# Recognising the strands and loops of an ASCH domain

This site on an ASCH domain-containing protein poses a mixed chemical problem. Strands, loops and a helix present hydrophobic side chains among charges and exposed backbone groups, and a binder must cover that surface while compensating the polar groups it takes out of water. All structures and binding outcomes here are computed, not measured.

Target sequence: MINILLSVRRPFSGKILSGEKKWELRKNAPRLNKGDSVTLWLYESGKDGKRAIIGKCRLVVTASLYLYPPKGISELAIKNACVTEEHLRNYLPCYVWGVQDPVRISTVPLSDIGLTRPPQSWQYISPAQAAILERRIA

Starting minibinder, 83 residues: MTKEERKEKMLGLIIISLIMLAYFTLLADPDDPPYFIDIPDEKKKYGLTLEDMDELYKEAEPVIDKVVEIFKKMKEEKERRKQ

Modelled complex:
């Protein structure tokens, strides 16, 4: 089991946890092998965010997006990433992180897993850190 | 390799990447193992060769086959309902 802490701001954090946003856009991606089990722990960043871990989801696919996709496919990307056409065009090249099985949890401060700062984008967390979070899920 | 061949293969990889994303996020059975296409950082800096692209196509082929089967089943179901 691989565990990743991901910083996400409103409204995208809520859209991931509702299942509306299935495709998260990032400038890089973790190095993973086929069949790896990957949990994303969501830290809600920003002034208007909870500034705490608010949920998790399963990372099920990553893919590189080098060029703006053809019409039809681009509309699917805009819908599932919950972004505008302009945002997508200006963000390329990027990685798309496909997620499933969102679960909202009671908020968990970073200090509970021994962190003083959230990742700028994302970071791995240890099995011990993940175990603390799993115990908080009731 | 021509510039046109490289462009054509890169467009195909983008389409395949989006098919992979759609399959695993929208269509896949929860029991299906996750699938990750990993491109090493040095290849991102220096570009993908045609061999690199062909390997990525091979890696995606089983998922493409599953998507094709899903669409075939949907087409057959649609035809049965019209009869």
């Amino acid at each position: 089991m691989i565990n990743i802490l991901l910083s996400v701001r409103r409204p995208f954090s809520g859209k991931i946890l509702s299942g509306e946003k299935k495709w998260e856009l990032r400038k890089n991606a973790p190095r993973l092998n086929k069949g790896d089990s990957v949990t994303l722990w969501l830290y809600e960043s920003g002034k208007d965010g909870k500034r705490a871990i608010i949920g998790k989801c399963r990372l099920v696919v990553t893919a590189s997006l080098y060029l703006y996709p053809p019409k039809g496919i681009s509309e699917l990307a805009i819908k599932n990433a919950c972004v505008t056409e302009e945002h997508l065009r200006n963000y390329l090249p990027c990685y798309v992180w496909g997620v499933q099985d969102p679960v909202r949890i009671s908020t968990v401060p970073l200090s509970d897993i021994g962190l003083t700062r959230p990742p700028q984008s994302w970071q791995y967390i240890s099995p011990a850190q993940a175990a603390i979070l799993e115990r908080r899920i009731a | 390799m021509t510039k046109e061949e490289r462009k054509e293969k890169m467009l195909g990889l983008i389409i395949i990447s989006l098919i992979m994303l759609a399959y695993f996020t929208l269509l896949a059975d929860p029991d299906d193992p996750p699938y990750f296409i990993d491109i090493p950082d040095e290849k991102k800096k220096y570009g993908l060769t045609l061999e690199d692209m062909d390997e990525l196509y091979k890696e995606a082929e089983p998922v493409i086959d599953k998507v094709v089967e899903i669409f075939k089943k949907m087409k057959e179901e649609k035809e049965r309902r019209k009869q």

Each candidate makes one or more swaps in the template, the best design so far, and is compared with it.

## Helices 1 and 3 against the target

The first candidate, D54N, is predicted to strengthen binding and becomes the template. Neither side chain at this helix 3 position holds a steady contact with the target, so contacts do not explain the benefit of removing the charge.

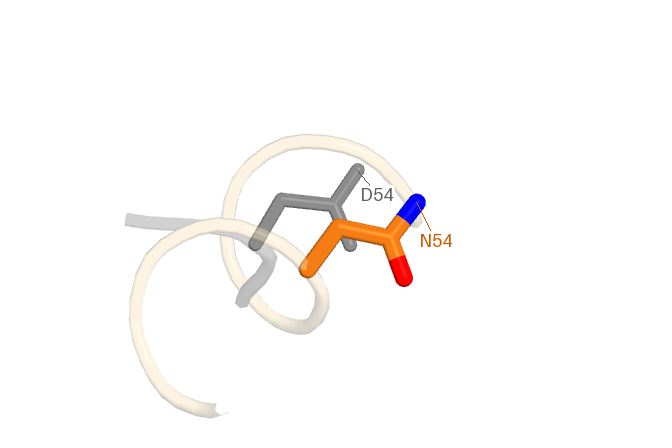
D54N, with the old side chain gray and the new orange; target residues, blue in close-ups, are too distant to appear here. Dashes in these pictures mark polar contacts in a single prediction; the text follows the consensus of the predictions, so the two can differ.

Together, L18F, L21F and A22I are predicted to impair binding severely. In the template's helix 1, Leu18 and Leu21 lie against the target's Trp23 and nearby hydrophobic residues, while Ala22 only grazes that tryptophan. The candidate cannot be placed reliably, perhaps because the larger side chains overcrowd this face.

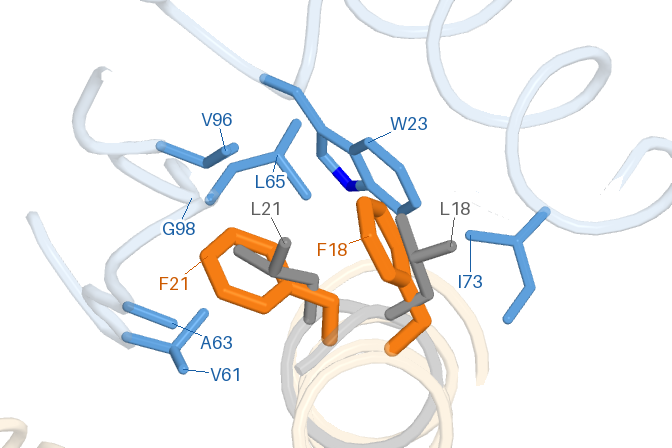
L18F and L21F among target residues including Trp23, Leu65, Ile73 and Val96.

With T25V, I37T and D41H, the binder is far less likely to bind, by the model. Its Thr25 originally hydrogen-bonds to target Trp23, Ile37 pairs backbones with target Thr62, and Asp41 brushes target Tyr95. Valine lacks threonine's hydroxyl, a possible cause, but no dependable pose emerges to support that reading.

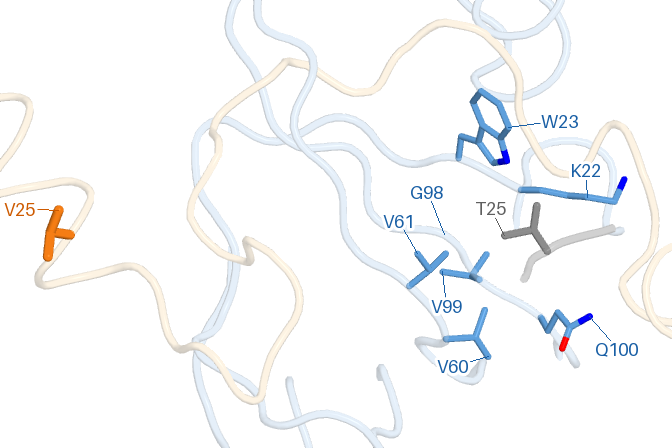
T25V laid onto the earlier pose, near target Lys22, Trp23, Gly98 and Gln100.

D65N is predicted to strengthen binding greatly and is carried forward. The helix 3 aspartate has no lasting contact, whereas asparagine hydrogen-bonds to the backbone of target Gly72, plausibly because an amide can donate where a carboxylate cannot. The pose also shifts: binder Leu26, Met53 and Tyr57 reach target Leu76, Tyr66 and Leu67 respectively, while binder Leu11 and Ile14 lose contacts.

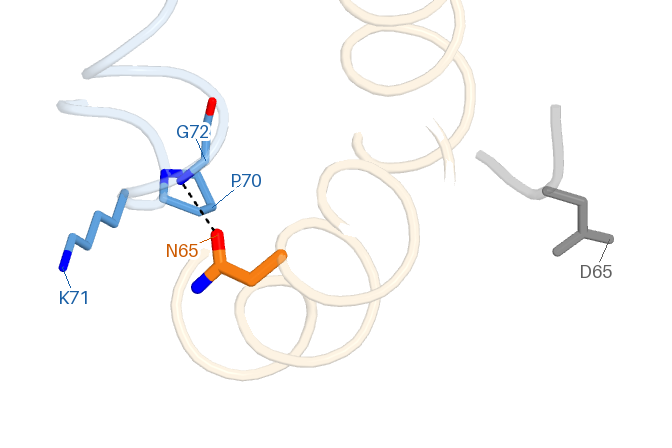
D65N beside target Pro70, Lys71 and Gly72, with the old binder laid onto the new pose.

Y57F, also in helix 3, is predicted to weaken binding greatly. Tyrosine rests on target Leu67, but phenylalanine finds no steady partner. In the shifted pose, binder Met53 leaves target Tyr66, and binder Glu61 and Ile64 leave target Pro70, suggesting a poorly seated helix.

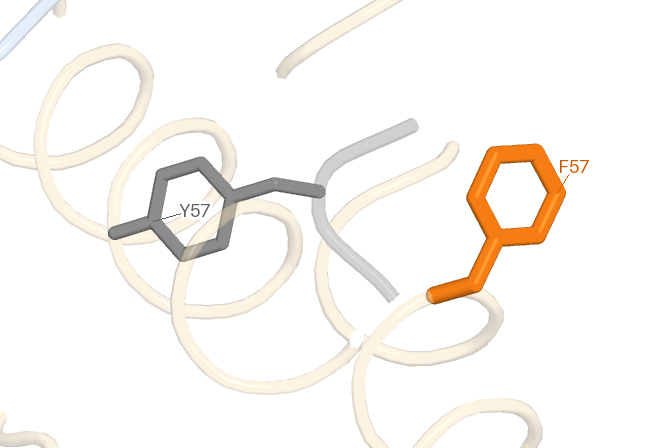
Y57F, with the old binder laid onto the new pose and no target residue near enough to draw.

The combination L21K, L26M and Y35V is predicted to be strongly deleterious. Binder position 26 still touches target Leu76, and position 35 trades contact with target Lys34 for backbone pairing. The likelier cost is binder Lys21, which hydrogen-bonds to the backbone of target Ser64 but brings a charge into leucine's hydrophobic seat.

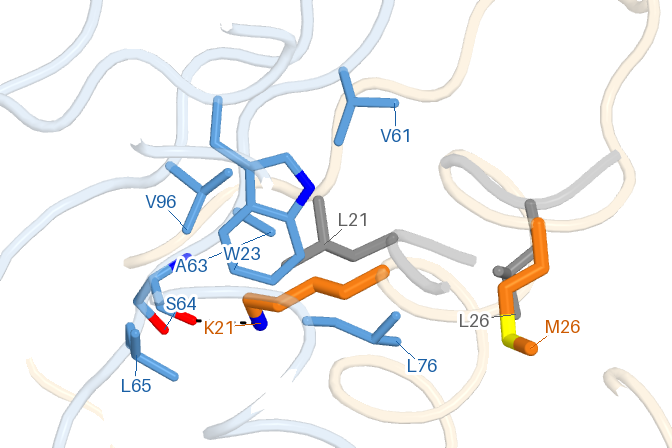
L21K and L26M with target Trp23, Ala63, Ser64, Leu76 and Val96.

A candidate bearing I16E, D38N and Y57F is predicted to bind more tightly, and all three swaps enter the template. Binder position 16 still has no steady contact, Asn38 now skims target Arg31 and Tyr95, and the ring at 57 moves from target Leu67 to Tyr66. Since Y57F alone fares badly on the same template, its effect appears to depend on its companions, whose contributions cannot be separated.

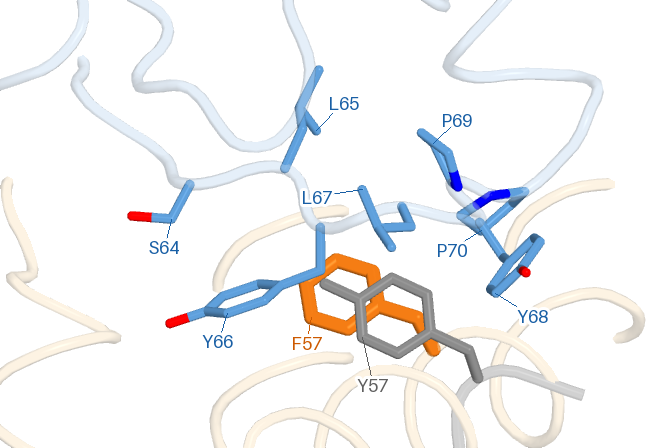
Y57F beside the target stretch from Ser64 to Pro70.

K43F, in helix 2, is predicted to impair binding. Both side chains lie on target Tyr66, and binder Pro40 joins them there after the swap. However, binder Asn54 loses its hydrogen bond to the backbone of target Leu67, and binder Leu18 leaves target Pro70, so accommodating the ring may cost more than it adds.

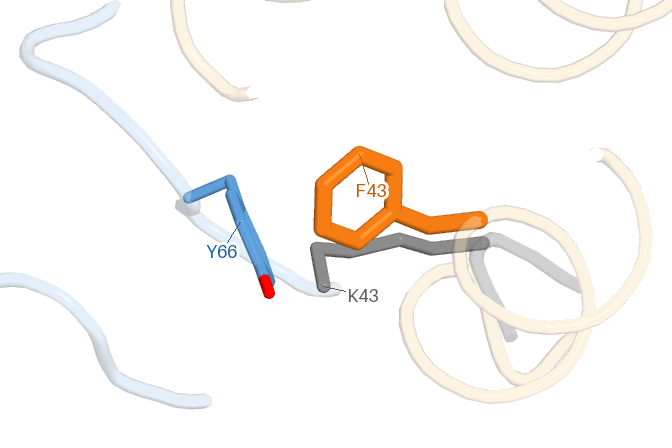
K43F next to target Tyr66.

N65I makes the design less likely to bind, by the model. Isoleucine leans on target Lys71 but cannot replace asparagine's hydrogen bond to the backbone of target Gly72. Taken with D65N, this suggests that the position needs a hydrogen-bond donor as well as the absence of negative charge.

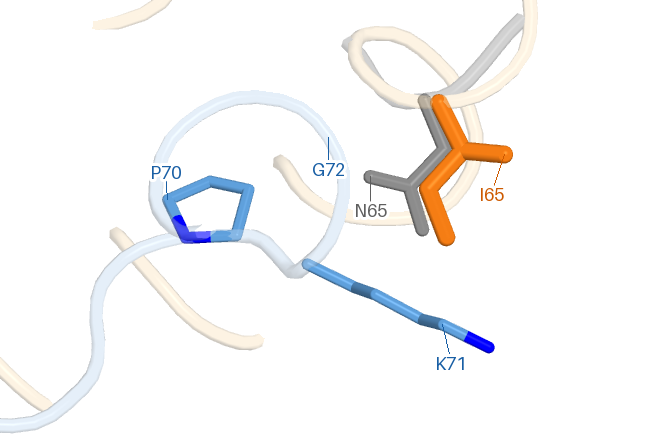
N65I near target Pro70, Lys71 and Gly72.

## The binder's loop along the strand edge

F24N, F36K and F57Y together are predicted to weaken binding. The loop's Phe36 nestles among target Leu32, Val38 and the strand from Leu59 to Thr62, whereas lysine reaches only target Leu32 and Asp36. Binder position 24 also loses target Val60, and position 57 moves from target Tyr66 to Leu67 and Pro69. Reduced hydrophobic burial is a reasonable explanation.

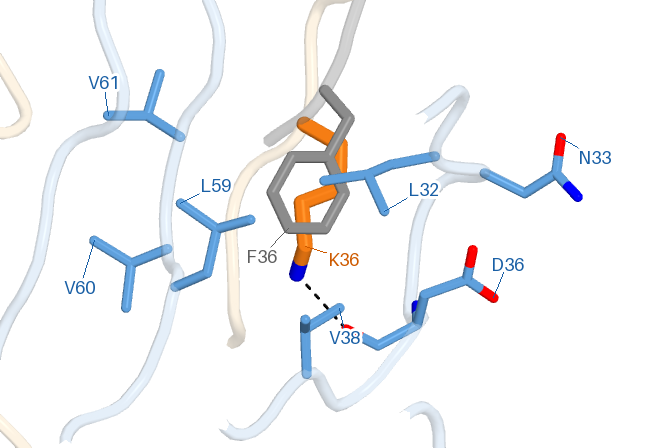
F36K among target Leu32, Asp36, Val38 and Leu59 to Val61.

The candidate with F36Y, M53A and E61M is predicted to bind more weakly. Binder Tyr36 loses phenylalanine's reach to target Leu32 and Val38, possibly because its hydroxyl suits the pocket poorly. Binder Ala53 still meets target Tyr66, but Met61 exchanges glutamate's hydrogen bond to the backbone of target Lys71 for nonpolar contacts, another possible cost.

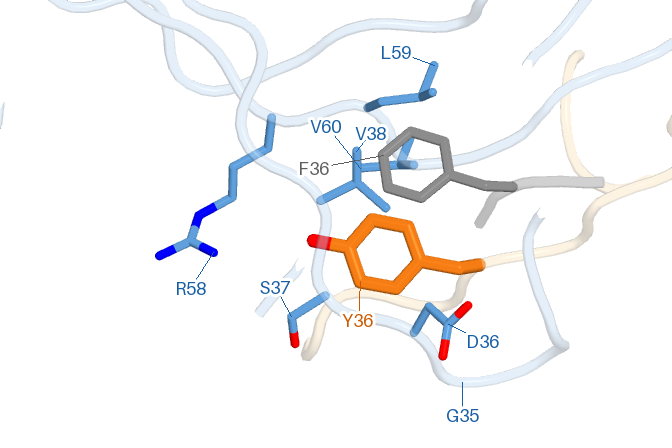
F36Y near target Asp36, Val38, Leu59 and Val60, with the old binder laid onto the new pose.

L26I, A28L and Y35D are jointly predicted to impair binding greatly. Binder position 26 keeps target Leu76, and Leu28 settles against target Gln100. As the pose shifts, however, binder Asp35 lacks tyrosine's backbone pairing with target Val60 and Thr62. Aspartate's low preference for strand geometry may contribute.

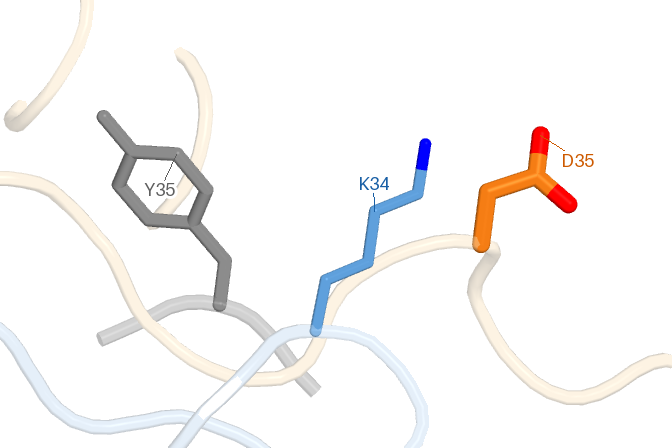
Y35D beside target Lys34, with the old binder laid onto the new pose.

The loop swaps P30E, D32K and I37T are predicted to be neutral, and the template stays. Binder positions 30 and 32 at most graze target Arg58. Binder Thr37 turns a glancing contact with target Thr62 into hydrogen bonding, which may merely repay the loss of bonds to water.

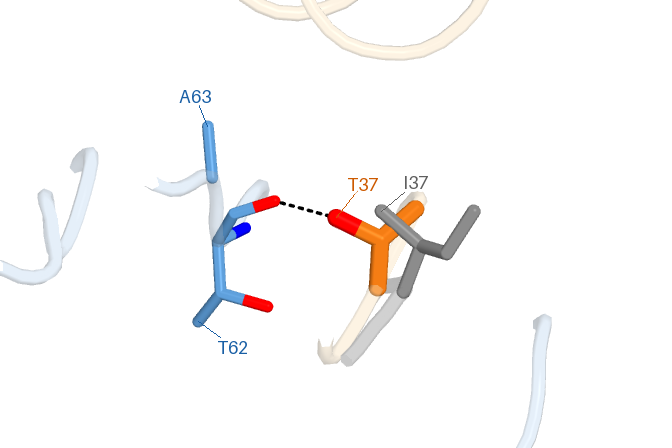
I37T alongside target Thr62 and Ala63.

## Around target Tyr68 and Tyr95

K58M leaves predicted binding about the same and is not adopted. Lysine and methionine both rest on target Tyr68 from helix 3, suggesting that the contact uses the side chain's nonpolar length and has little need of its charge.

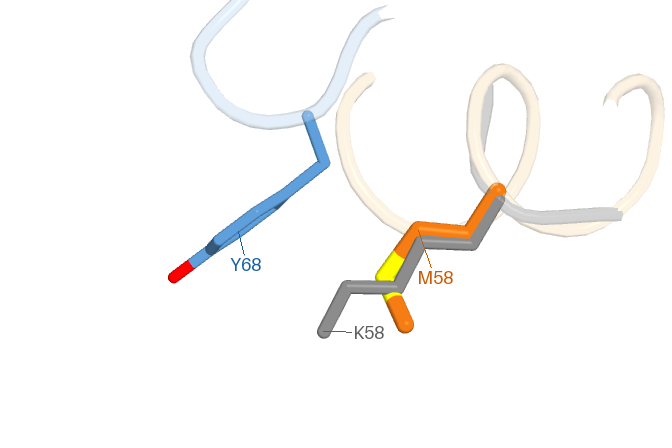
K58M against target Tyr68.

N38H is predicted to be neutral, so the template keeps asparagine. Histidine sits more fully against target Arg31 and Tyr95 and hydrogen-bonds to the latter, while binder Pro40 loses target Ser64. The gains and losses may cancel.

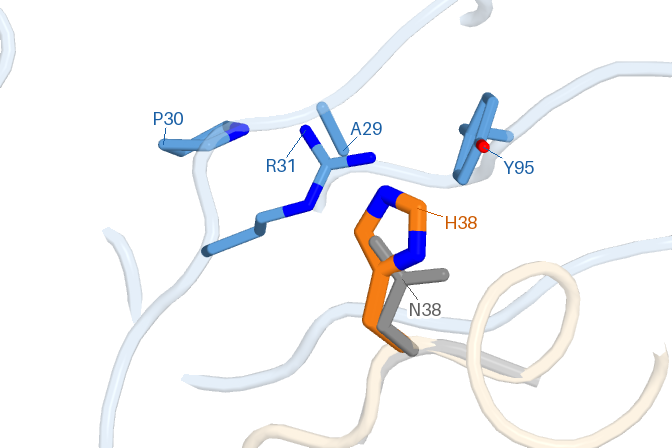
N38H with target Ala29, Pro30, Arg31 and Tyr95.

## The strand face and its flanking loops

With L21D, Y35R and N54G, the design is predicted to bind far more weakly. Binder Arg35 preserves the backbone pairing, but Asp21 retains only target Trp23 from leucine's hydrophobic seat, and Gly54 loses asparagine's hydrogen bond to the backbone of target Leu67. A carboxylate in nonpolar surroundings and a glycine within a helix could both be costly.

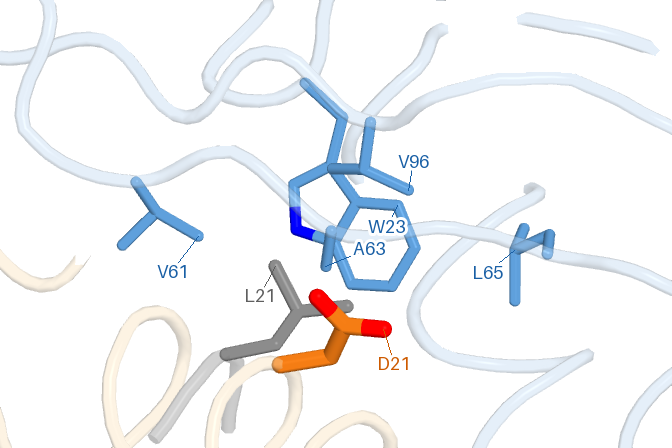
L21D facing target Trp23, Val61, Ala63, Leu65 and Val96.

F36P is predicted to be strongly deleterious. Proline touches target Leu32 and Lys34 but abandons phenylalanine's contacts with the strands, and neighbouring binder Tyr35 loses its backbone bond to target Thr62. The swap probably both empties the pocket and distorts the loop.

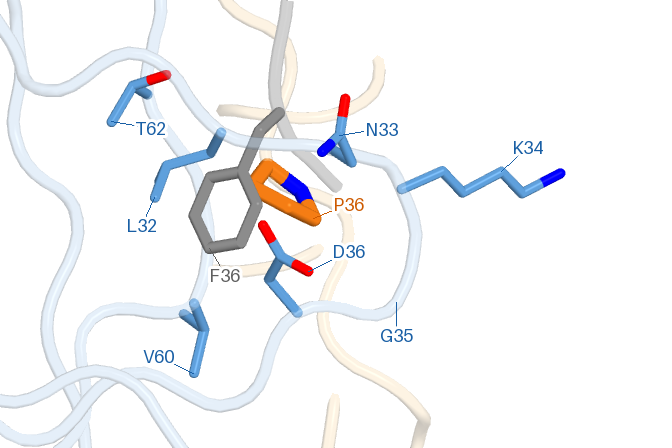
F36P near target Leu32, Lys34, Val60 and Thr62.

Y35F, F57Y and V67I yield a candidate that is less likely to bind, by the model. Binder position 35 keeps its backbone pairing, and position 67 stays off the interface. Binder Tyr57 adds a hydrogen bond to the backbone of target Tyr66, but binder Asn54 loses its own to target Leu67 and binder Leu50 leaves target Tyr66, apparently an unfavourable trade.

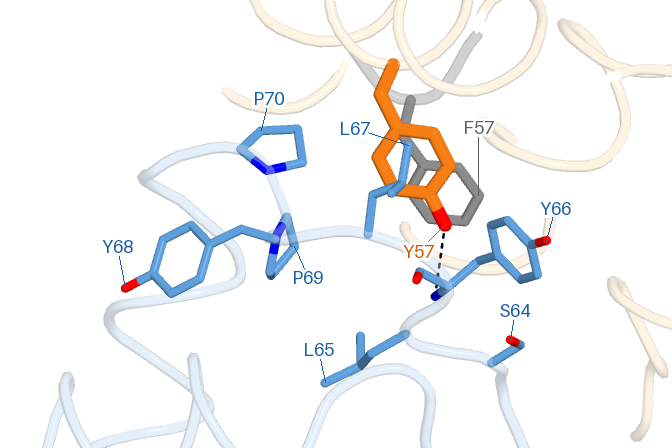
F57Y beside target residues Ser64 to Pro70.

L21Y, N54A and F57M are predicted to weaken binding sharply. Binder Tyr21 keeps leucine's partners and adds a hydrogen bond to the backbone of target Ala63. Meanwhile, binder Ala54 gives up the bond to target Leu67, and position 57 slides from target Tyr66 to Pro70. Either bulk at 21 or a loosened helix 3 could be responsible.

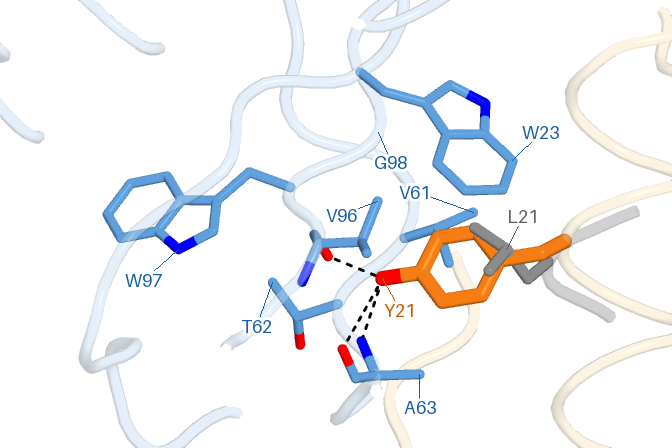
L21Y among target Trp23, Val61, Ala63 and Val96.

## The interface as a whole

The best design is the template formed by adding I16E, D38N and Y57F to D54N and D65N. It is predicted to bind far more tightly than the starting minibinder, with a confidently modelled interface.

Final sequence: MTKEERKEKMLGLIIESLIMLAYFTLLADPDDPPYFINIPDEKKKYGLTLEDMNELFKEAEPVINKVVEIFKKMKEEKERRKQ

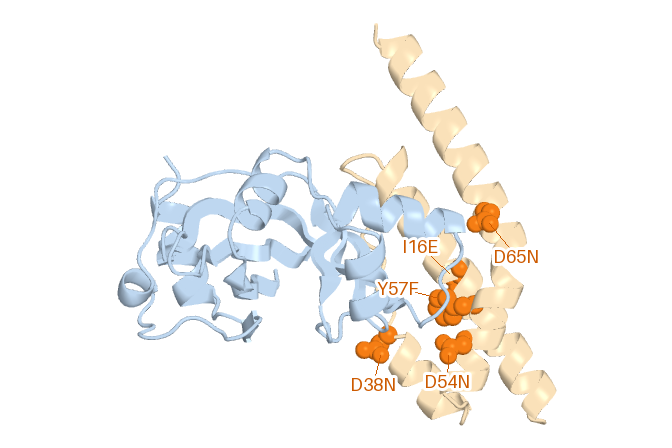
The final complex, with the target pale blue, the binder pale orange and side chains that differ from the start as orange spheres.

The predictions favour hydrophobic anchors on the target's strands. Binder Phe36 fills the pocket by target Leu32, Val38 and Leu59, while binder Leu21 covers target Trp23, Val61, Ala63 and Val96, with binder Thr25 hydrogen-bonding to that tryptophan. Every candidate replacing one of these fares worse, although only F36P is tested alone. At binder position 35, backbone pairing with target Val60 and Thr62 survives several different side chains.

Along helix 3, the predictions favour neutral amides that reach the target's backbone: Asn54 to target Leu67 and, most clearly, Asn65 to target Gly72. Binder Met53 and Phe57 cover target Tyr66, though the preferred ring at 57 depends on the surrounding sequence.

The modelled outcomes argue against charge or extra bulk at binder position 21, proline or polar groups at 36, and aspartate at 35, 54 or 65. Extra hydrogen bonds from positions 37 and 38 bring no evident gain, so the predicted priority is to preserve the hydrophobic anchors and the existing bonds to the target's backbone.